# Fitting an antibody Fv to the helices of a Parabacteroides sigma factor

A protein surface that mixes hydrophobic, aromatic and positively charged side chains poses an awkward problem. A binder must cover the nonpolar parts closely, yet give a partner to any charge or polar group that it cuts off from water. The target here, an RNA polymerase ECF-type sigma factor from Parabacteroides, presents such a mixture on a largely helical surface.

Target sequence: MASDNKIIELIKQGDIAAFNTLFKSVYLQLYIHCRKFIPAPEDAKDILQNVFLRFWEKRENIDIHTSLNAYLYRAIQNECLNYLRSTGTPYLISHN

Starting antibody Fv: VH: QITLKESGPTLVKPTQTLTLTCTFSGFSLSTSGVIISWIRQPPGKALEWLALIYGDGEKYNNPSLKSRLTVTKDTSKNQVVLTMTNMDPVDTATYYCARALYTNGFDYWGQGTLVTVSS VL: DIQMTQSPSSLSTSVGDRVTITCRASQGIISFLAWYQQKPGKAPKLLIYEASSLQSGVASRFSGSGSGTDFTFTISSLQPEDVATYFCQQLSSLPYTFGQGTKLEIK

The predicted pose of the binder on its target:
């Protein structure tokens, strides 16, 4: 199995197979995380799609200084919080 | 006031199917960010998460027990039901239902019900 | 599955002492960790969520810190009513796994 560093480097080089492998490996857990904030399944799926599209589009410039998993969870949580703000839904945030 | 309570048999024989009902009040399962989980604790041992269910009926089971577990809801009765097939003495535990809100951990628990599996 | 390892497994100390319990995840869980108190015959009680956020109605002597894989739970000044088993839980990835617990006693 490729390490986080190896998979990230392949994705930065434009390796779509590496990107699709990553997407398939983490999708369910990221979706479950997103659904903690987002009550509508289709909105959660749209958030995931947008996060992965932006990850792919910005792949060459991504500076992952923690772990790939932590980076993706943070990106999802930020999009979930943005979604909640746009709908006026209150949410208690424990960080910041 | 938020409450949850587990109900069902306290003694089952090996191979039988266990059915437990979680009846809750003080919140709706359709409230944004709410999930209900089943969690068990064998006597003197660590807690084990079994399953969760969202307000829309989407559910996930612990993979180690996946084929044995079914979780359903009845929103009109404020109930969540756990069905666990092929009970074995190692499944003897206190069974809890618990609520979580967003990423806040399980903030409300039922009192638990001890289920003993023996001949 | 993500394994949660607590240390120590038991602890005996005096009223007024500072208590520290640690929890280590087998892989990164960011900050999605909760701490619970469980007294004999009772359901667990949530104390800390998201590693460091104090649950409403919980005494301020309880605190948590950490991120990634290494987490710490602290009681700043032990009280008699704090005799219990304490355990962590990760809520990053299913299945949501628990630590084995730390039994806290007073000398």
């Amino acid at each position: 199995m490729a390490s986080d560093n190896k998979i990230i480097e392949l994705i930065k080089q434009g390796d779509i197979a590496a990107f699709n492998t990553l997407f398939k490996s983490v999708y369910l857990q990221l979706y479950i995380h997103c659904r903690k904030f987002i009550p509508a399944p289709e909105d959660a799926k749209d958030i995931l799609q947008n996060v992965f599209l932006r990850f792919w589009e910005k792949r060459e410039n991504i500076d992952i200084h923690t772990s790939l998993n932590a980076y993706l969870y943070r990106a999802i949580q930020n999009e979930c919080l943005n979604y909640l703000r746009s709908t006026g839904t209150p949410y208690l945030i424990s960080h910041n | 006031q938020i409450t949850l309570k587990e109900s069902g048999p306290t003694l089952v024989k090996p191979t039988q199917t266990l059915t437990l009902t979680c009846t809750f009040s003080g919140f709706s399962l359709s409230t944004s960010g709410v999930i209900i989980s089943w969690i068990r604790q064998p006597p003197g041992k660590a807690l084990e998460w079994l399953a969760l269910i969202y307000g829309d009926g989407e559910k996930y089971n612990n993979p180690s027990l996946k084929s044995r577990l079914t979780v359903t809801k009845d929103t009109s009765k404020n109930q969540v039901v756990l069905t666990m097939t092929n009970m074995d003495p190692v499944d003897t535990a206190t069974y809890y239902c618990a609520r979580a809100l967003y990423t806040n951990g399980f903030d409300y628990w039922g009192q638990g019900t001890l289920v003993t599996v023996s001949s | 599955d993500i394994q949660m390892t607590q240390s120590p497994s038991s602890l005996s100390t005096s009223v007024g002492d500072r208590v520290t319990i640690t929890c280590r995840a087998s892989q990164g869980i960011i900050s999605f960790l909760a701490w619970y108190q469980q007294k004999p015959g009772k359901a667990p009680k949530l104390l800390i969520y998201e590693a460091s956020s104090l649950q409403s109605g919980v005494a301020s002597r309880f605190s948590g810190s950490g991120s990634g894989t290494d987490f710490t739970f602290t009681i700043s000044s032990l009280q008699p009513e704090d005799v219990a088993t304490y355990f962590c839980q990760q809520l990053s990835s299913l299945p949501y796994t628990f630590g084995q617990g730390t039994k806290l006693e007073i000398k």

Numbering is sequential along each chain and follows no antibody scheme. Binder residues carry the label VH or VL, and unlabelled residues belong to the target. Every structure and effect described here comes from computational prediction, not measurement. Each mutant is built on the running best, initially the starting design, and compared with it.

## The aromatic contacts and their neighbours

The first mutant is VH T103E + VL I30L. VH T103, in CDR-H3, rests against F37, while VL I30, in CDR-L1, covers A70 and Y73. The variant is predicted to bind the target worse. It has no reliable modelled pose, so its contacts are unknown. A charge beside F37 could be costly, but so could the reshaped CDR-L1 side chain.

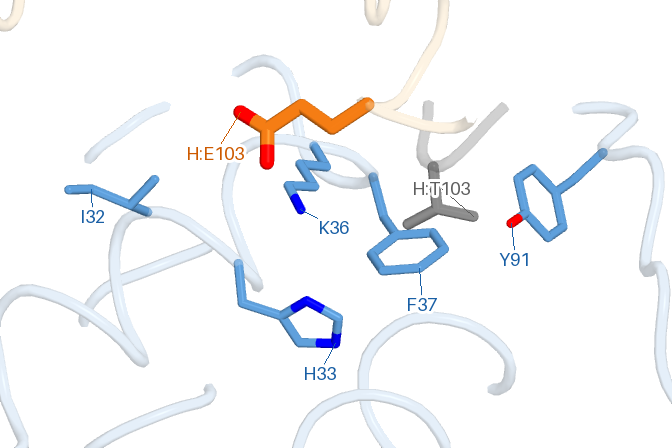
VH T103E is overlaid on the earlier pose near K36, F37 and Y91, with the old side chain gray, the new one orange and target residues blue. Dashes in these pictures mark polar contacts in a single prediction; a bond that most other predictions lack is treated as absent in the text.

In VH Y54W + VL S93K, the original tyrosine hydrogen-bonds to the backbone of I32 and leans on R35, and the serine touches Q29. In the prediction, this variant looks like a worse binder than the running best. Its placement is uncertain, though a bulkier ring or an added positive charge might fit this basic site poorly.

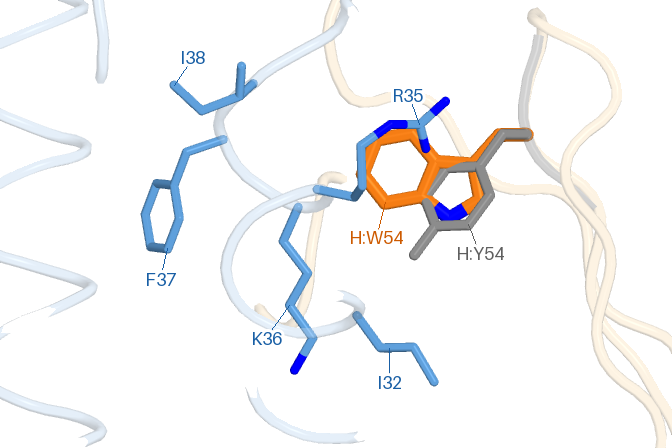
VH Y54W is overlaid on the earlier pose beside I32, R35 and K36.

VL I30S puts a small polar residue in place of the isoleucine lying on A70 and Y73. The substitution appears to compromise predicted binding. No dependable structure emerges, but together with the leucine mutant, it suggests that isoleucine's hydrophobic bulk, and perhaps its shape, suits this patch.

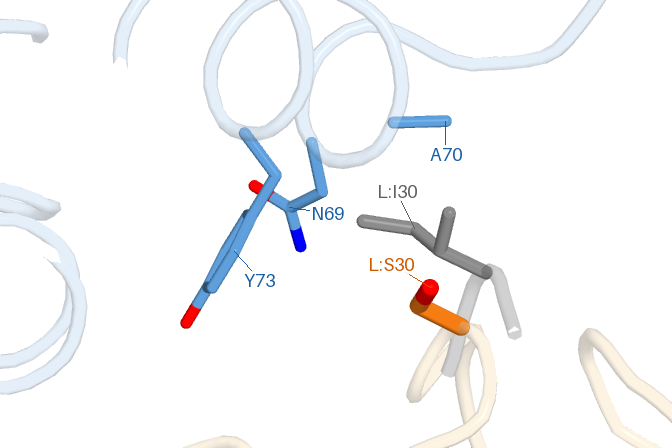
VL I30S is shown with N69, A70 and Y73.

VH Y60R + VH Y102V replaces tyrosines that contact L28 and I32, and F37 and Y91, respectively. The variant is expected to bind less well. Without a trustworthy pose, the added charge cannot be weighed against the lost rings.

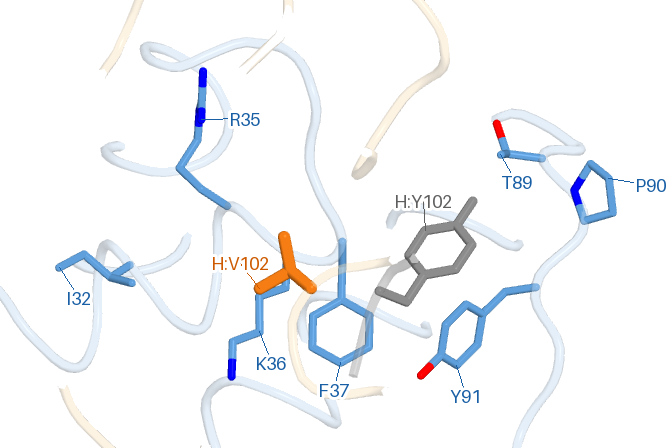
VH Y102V is overlaid on the earlier pose near K36, F37 and Y91.

## Around R35 and F37

VH E58I + VL E50V exchanges acids for hydrophobic residues. VH E58 forms a salt bridge with R35 and both touches and hydrogen-bonds to Y31, whereas VL E50 only grazes H95. As modelled, the variant looks like a weaker binder than the running best. Its geometry is unresolved, but losing negative charge near a basic surface is a plausible cost.

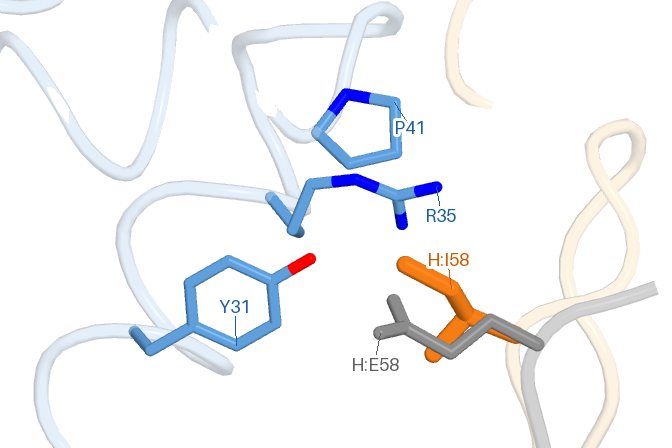
VH E58I is overlaid on the earlier pose with Y31, R35 and P41.

VH E58D + VL L91W shortens that same partner of Y31 and R35, and enlarges a CDR-L3 residue whose backbone hydrogen-bonds to K36. The pair appears to weaken computed binding, and no clear pose results. Aspartate may fall short of its partners, or tryptophan may crowd the loop.

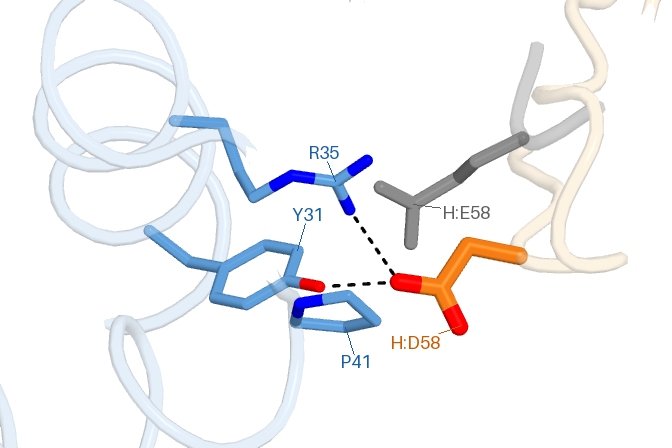
VH E58D is shown with Y31, R35 and P41.

VH Y102M swaps the ring lying against F37 and Y91 for a flexible nonpolar chain. This variant is predicted to bind the target worse. The cost belongs to this substitution alone, although the complex is too uncertain to show why. Methionine may simply be a poor stand-in for the ring in this arrangement.

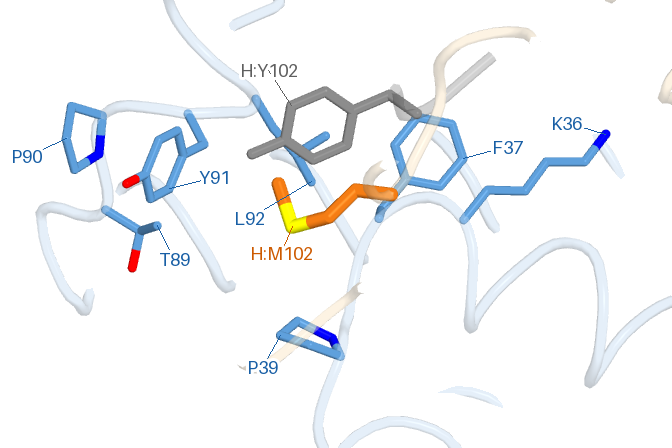
VH Y102M is shown near K36, F37 and Y91.

VH Y54E + VL S53H changes the tyrosine that meets I32 and R35, along with a serine that has no consistent target contact. The variant looks computationally like a poorer binder than the running best. It cannot be placed reliably, but the result suggests that adding an acid near R35 is not automatically helpful.

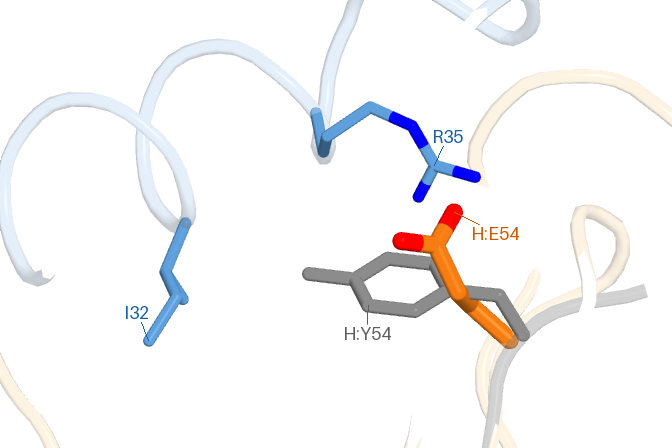
VH Y54E is overlaid on the earlier pose beside I32 and R35.

VH D56Y + VH E58W puts aromatics in place of the CDR-H2 acids that pair with R35. The combination appears to impair predicted binding. With the pose in doubt, lost charge pairing and excess bulk both remain possible causes.

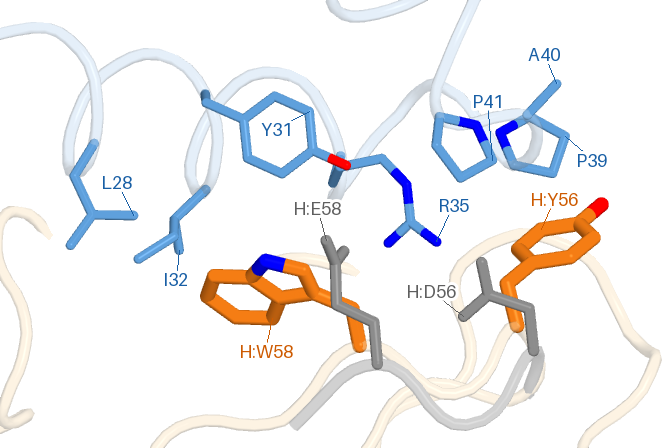
VH D56Y + VH E58W is overlaid on the earlier pose near Y31, R35 and P41.

VH Y102I + VH T103Y alters neighbours that touch F37, the first also reaching Y91. The variant is computed to bind worse and yields no credible pose. Moving the tyrosine one position along the loop apparently does not reproduce its original fit.

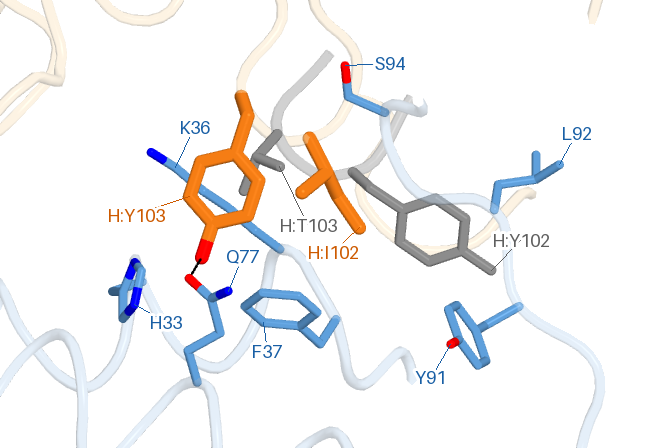
VH Y102I + VH T103Y is shown near K36, F37 and Y91.

## The VL loops and the rim

In VL S93Q + VL Y96R, the original serine touches Q29 and the tyrosine hydrogen-bonds to K36. The modelled variant looks like a worse binder than the running best. Its contacts cannot be read, although arginine might be repelled by K36.

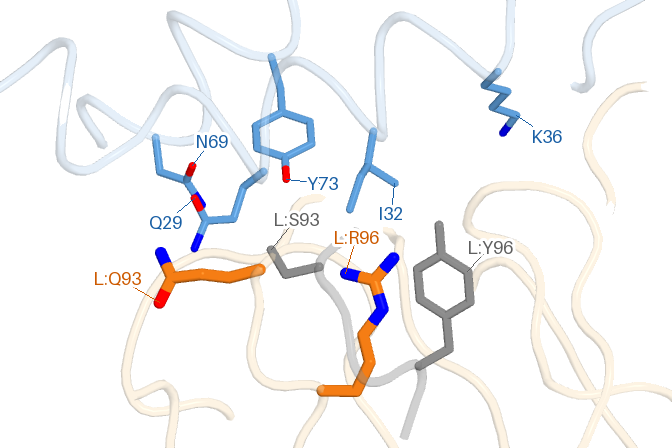
VL S93Q + VL Y96R is shown with Q29, I32 and K36.

VL E50D + VL S53F changes CDR-L2, where the glutamate brushes H95 and the serine has no steady partner. The pair appears to reduce predicted binding. The pose is uncertain, and these sparse starting contacts do not explain the result.

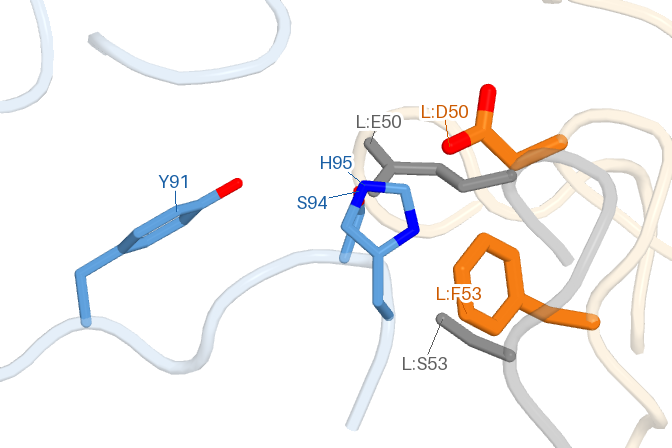
VL E50D + VL S53F is shown with Y91, S94 and H95.

VH G33N + VL L94P replaces a glycine that just reaches K36 and a leucine that contacts I32 and hydrogen-bonds through its backbone to Q29. The variant is predicted to bind less well, so the starting design remains the running best. No firm pose is available. Proline lacks a backbone NH and restricts loop shape, which could matter, as could losing glycine's flexibility.

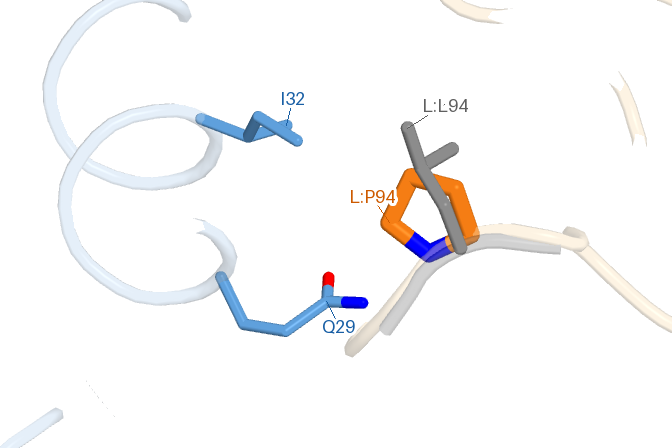
VL L94P is overlaid on the earlier pose beside Q29 and I32.

## Along the helix from L28 to K36

VH Y60G + VH Y102S trims away the ring on L28 and I32 and the ring on F37 and Y91. In the prediction, this variant looks like a better binder than the running best, and both substitutions are carried forward.

The pose shifts. VH G60 only skims L28, VH S102 lies against K36, VH L52 meets I32, VH Y54 meets Y31, and VH S32 hydrogen-bonds to the backbone of R35. In exchange, VH Y54 loses its hydrogen bond to the I32 backbone, and VH E58 loses its hydrogen bond to Y31 and its salt bridge with R35. Small side chains may permit a seating that the larger replacements tried at these positions do not, but neither substitution can be credited alone.

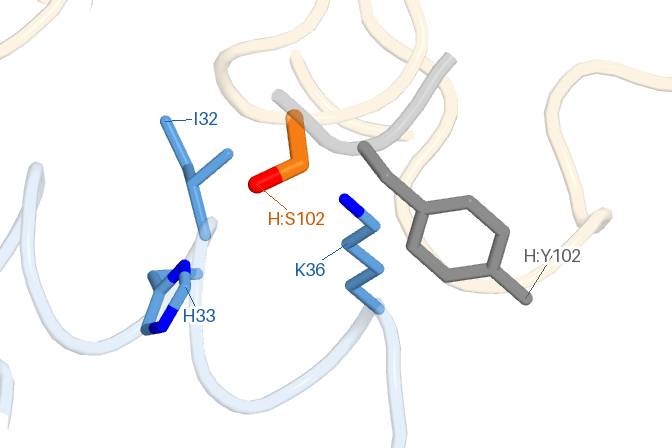
VH Y102S is shown with I32, H33 and K36, with the previous binder overlaid on the mutant's pose.

## K36 and the Y73 patch

Next comes VH S102T + VL S92F. In the shifted pose, VH S102 touches K36, while VL S92 hydrogen-bonds to N69 and, through its backbone, to Q29 and Y73. The pair appears to boost predicted binding and joins the running best.

VH T102 stays on K36. VL F92 spreads over N69, A70 and Y73, and its backbone hydrogen-bonds to H33. Elsewhere, VH L52 gains L28, VH Y54 gains I32, and VH E58 forms a salt bridge with K45, while VH S32 loses its bond to the R35 backbone and VL I30 leaves A70. Burying a ring against alanine and tyrosine is a plausible benefit, though the threonine may contribute too.

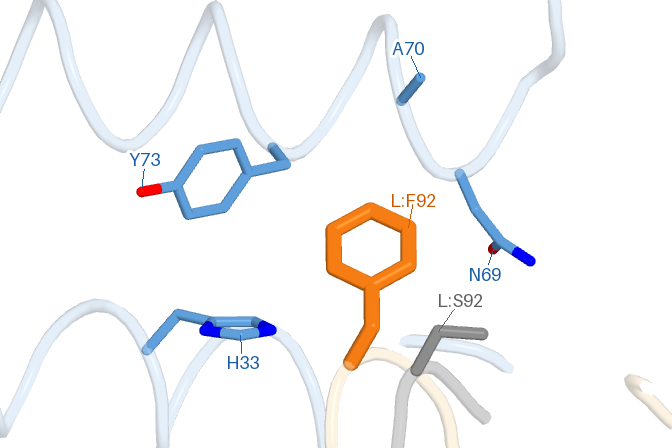
VL S92F is shown with H33, N69, A70 and Y73.

## CDR-H2 over L28 and I32

VH Y54L replaces a ring that now contacts Y31, I32 and R35. The variant is predicted to bind the target better and becomes the running best.

VH L54 keeps only I32, but VH S32 gains a hydrogen bond to the backbone of P39, VH D56 reaches P41, and VH T102 reaches R35. A compact hydrophobic residue probably matches I32 while letting nearby loops settle closer. Neither tryptophan nor glutamate offers that combination, although both come from paired substitutions in the starting design.

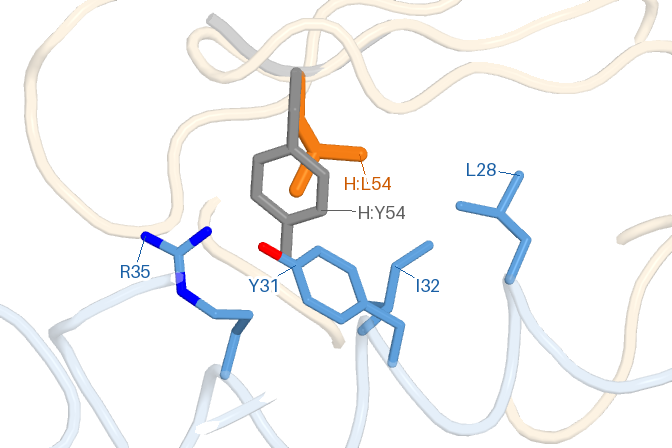
VH Y54L is shown with L28, Y31, I32 and R35.

VH L52Y puts an aromatic ring where leucine spans L28 and I32. As modelled, the variant looks like a far worse binder than the running best, so the leucine stays.

VH Y52 retains only L28, and the pose moves. VH L54 slides from I32 to L28 and Y31, VH T102 picks up I32, VH D56 stops resting on Y31, and VH S32 loses its bond to P39. The ring is probably too large for this space, displacing its neighbours from their partners.

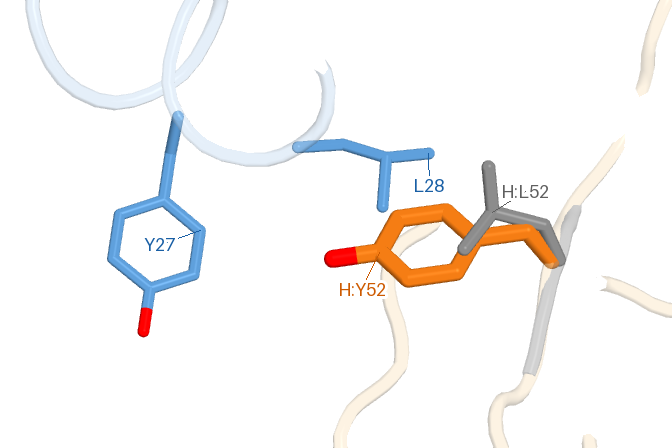
VH L52Y is shown with Y27 and L28, with the previous binder overlaid on the mutant's pose.

## The interface as a whole

The best design overall carries VH Y54L + VH Y60G + VH Y102T + VL S92F. It is predicted to bind far better than the start, and its interface is modelled with confidence.

Final sequence: VH: QITLKESGPTLVKPTQTLTLTCTFSGFSLSTSGVIISWIRQPPGKALEWLALILGDGEKGNNPSLKSRLTVTKDTSKNQVVLTMTNMDPVDTATYYCARALTTNGFDYWGQGTLVTVSS VL: DIQMTQSPSSLSTSVGDRVTITCRASQGIISFLAWYQQKPGKAPKLLIYEASSLQSGVASRFSGSGSGTDFTFTISSLQPEDVATYFCQQLFSLPYTFGQGTKLEIK

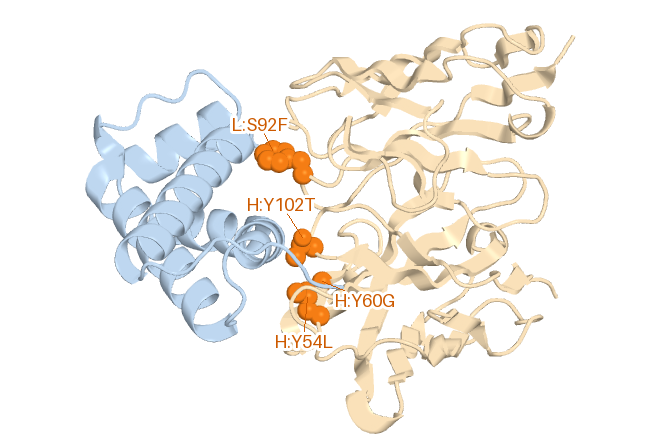
The whole final complex is shown with the target pale blue, the binder pale orange and side chains that differ from the start as orange spheres.

The predictions favor an aliphatic core over L28 and I32. VH L52 spans both, VH I35 and VH L54 meet I32, and VL L94 covers L28. Beside it, they favor aromatic and hydrophobic cover for Y73 from VL F92, VL F32 and VL I30, with VL F32 also lying against H33.

Around these patches, the favored design answers basic residues with acids: VH D56 pairs with R35, VH E58 with K45, and VL E50 with K36. Small polar residues supply hydrogen bonds, from VH S32 to R35 and the P39 backbone, and from VL S93 to Q29. Glycine at VH 60 is favored in combination with serine or threonine at VH 102.

The clearest things to avoid, according to the predictions, are tyrosine at VH 52 and, in the starting pose, serine at VL 30 or methionine at VH 102. Paired substitutions argue more tentatively against removing the acids, adding positive charge or putting proline at VL 94. Overall, the modelled target prefers compact side chains along the I32 helix, rings over Y73 and acids facing its positive charges.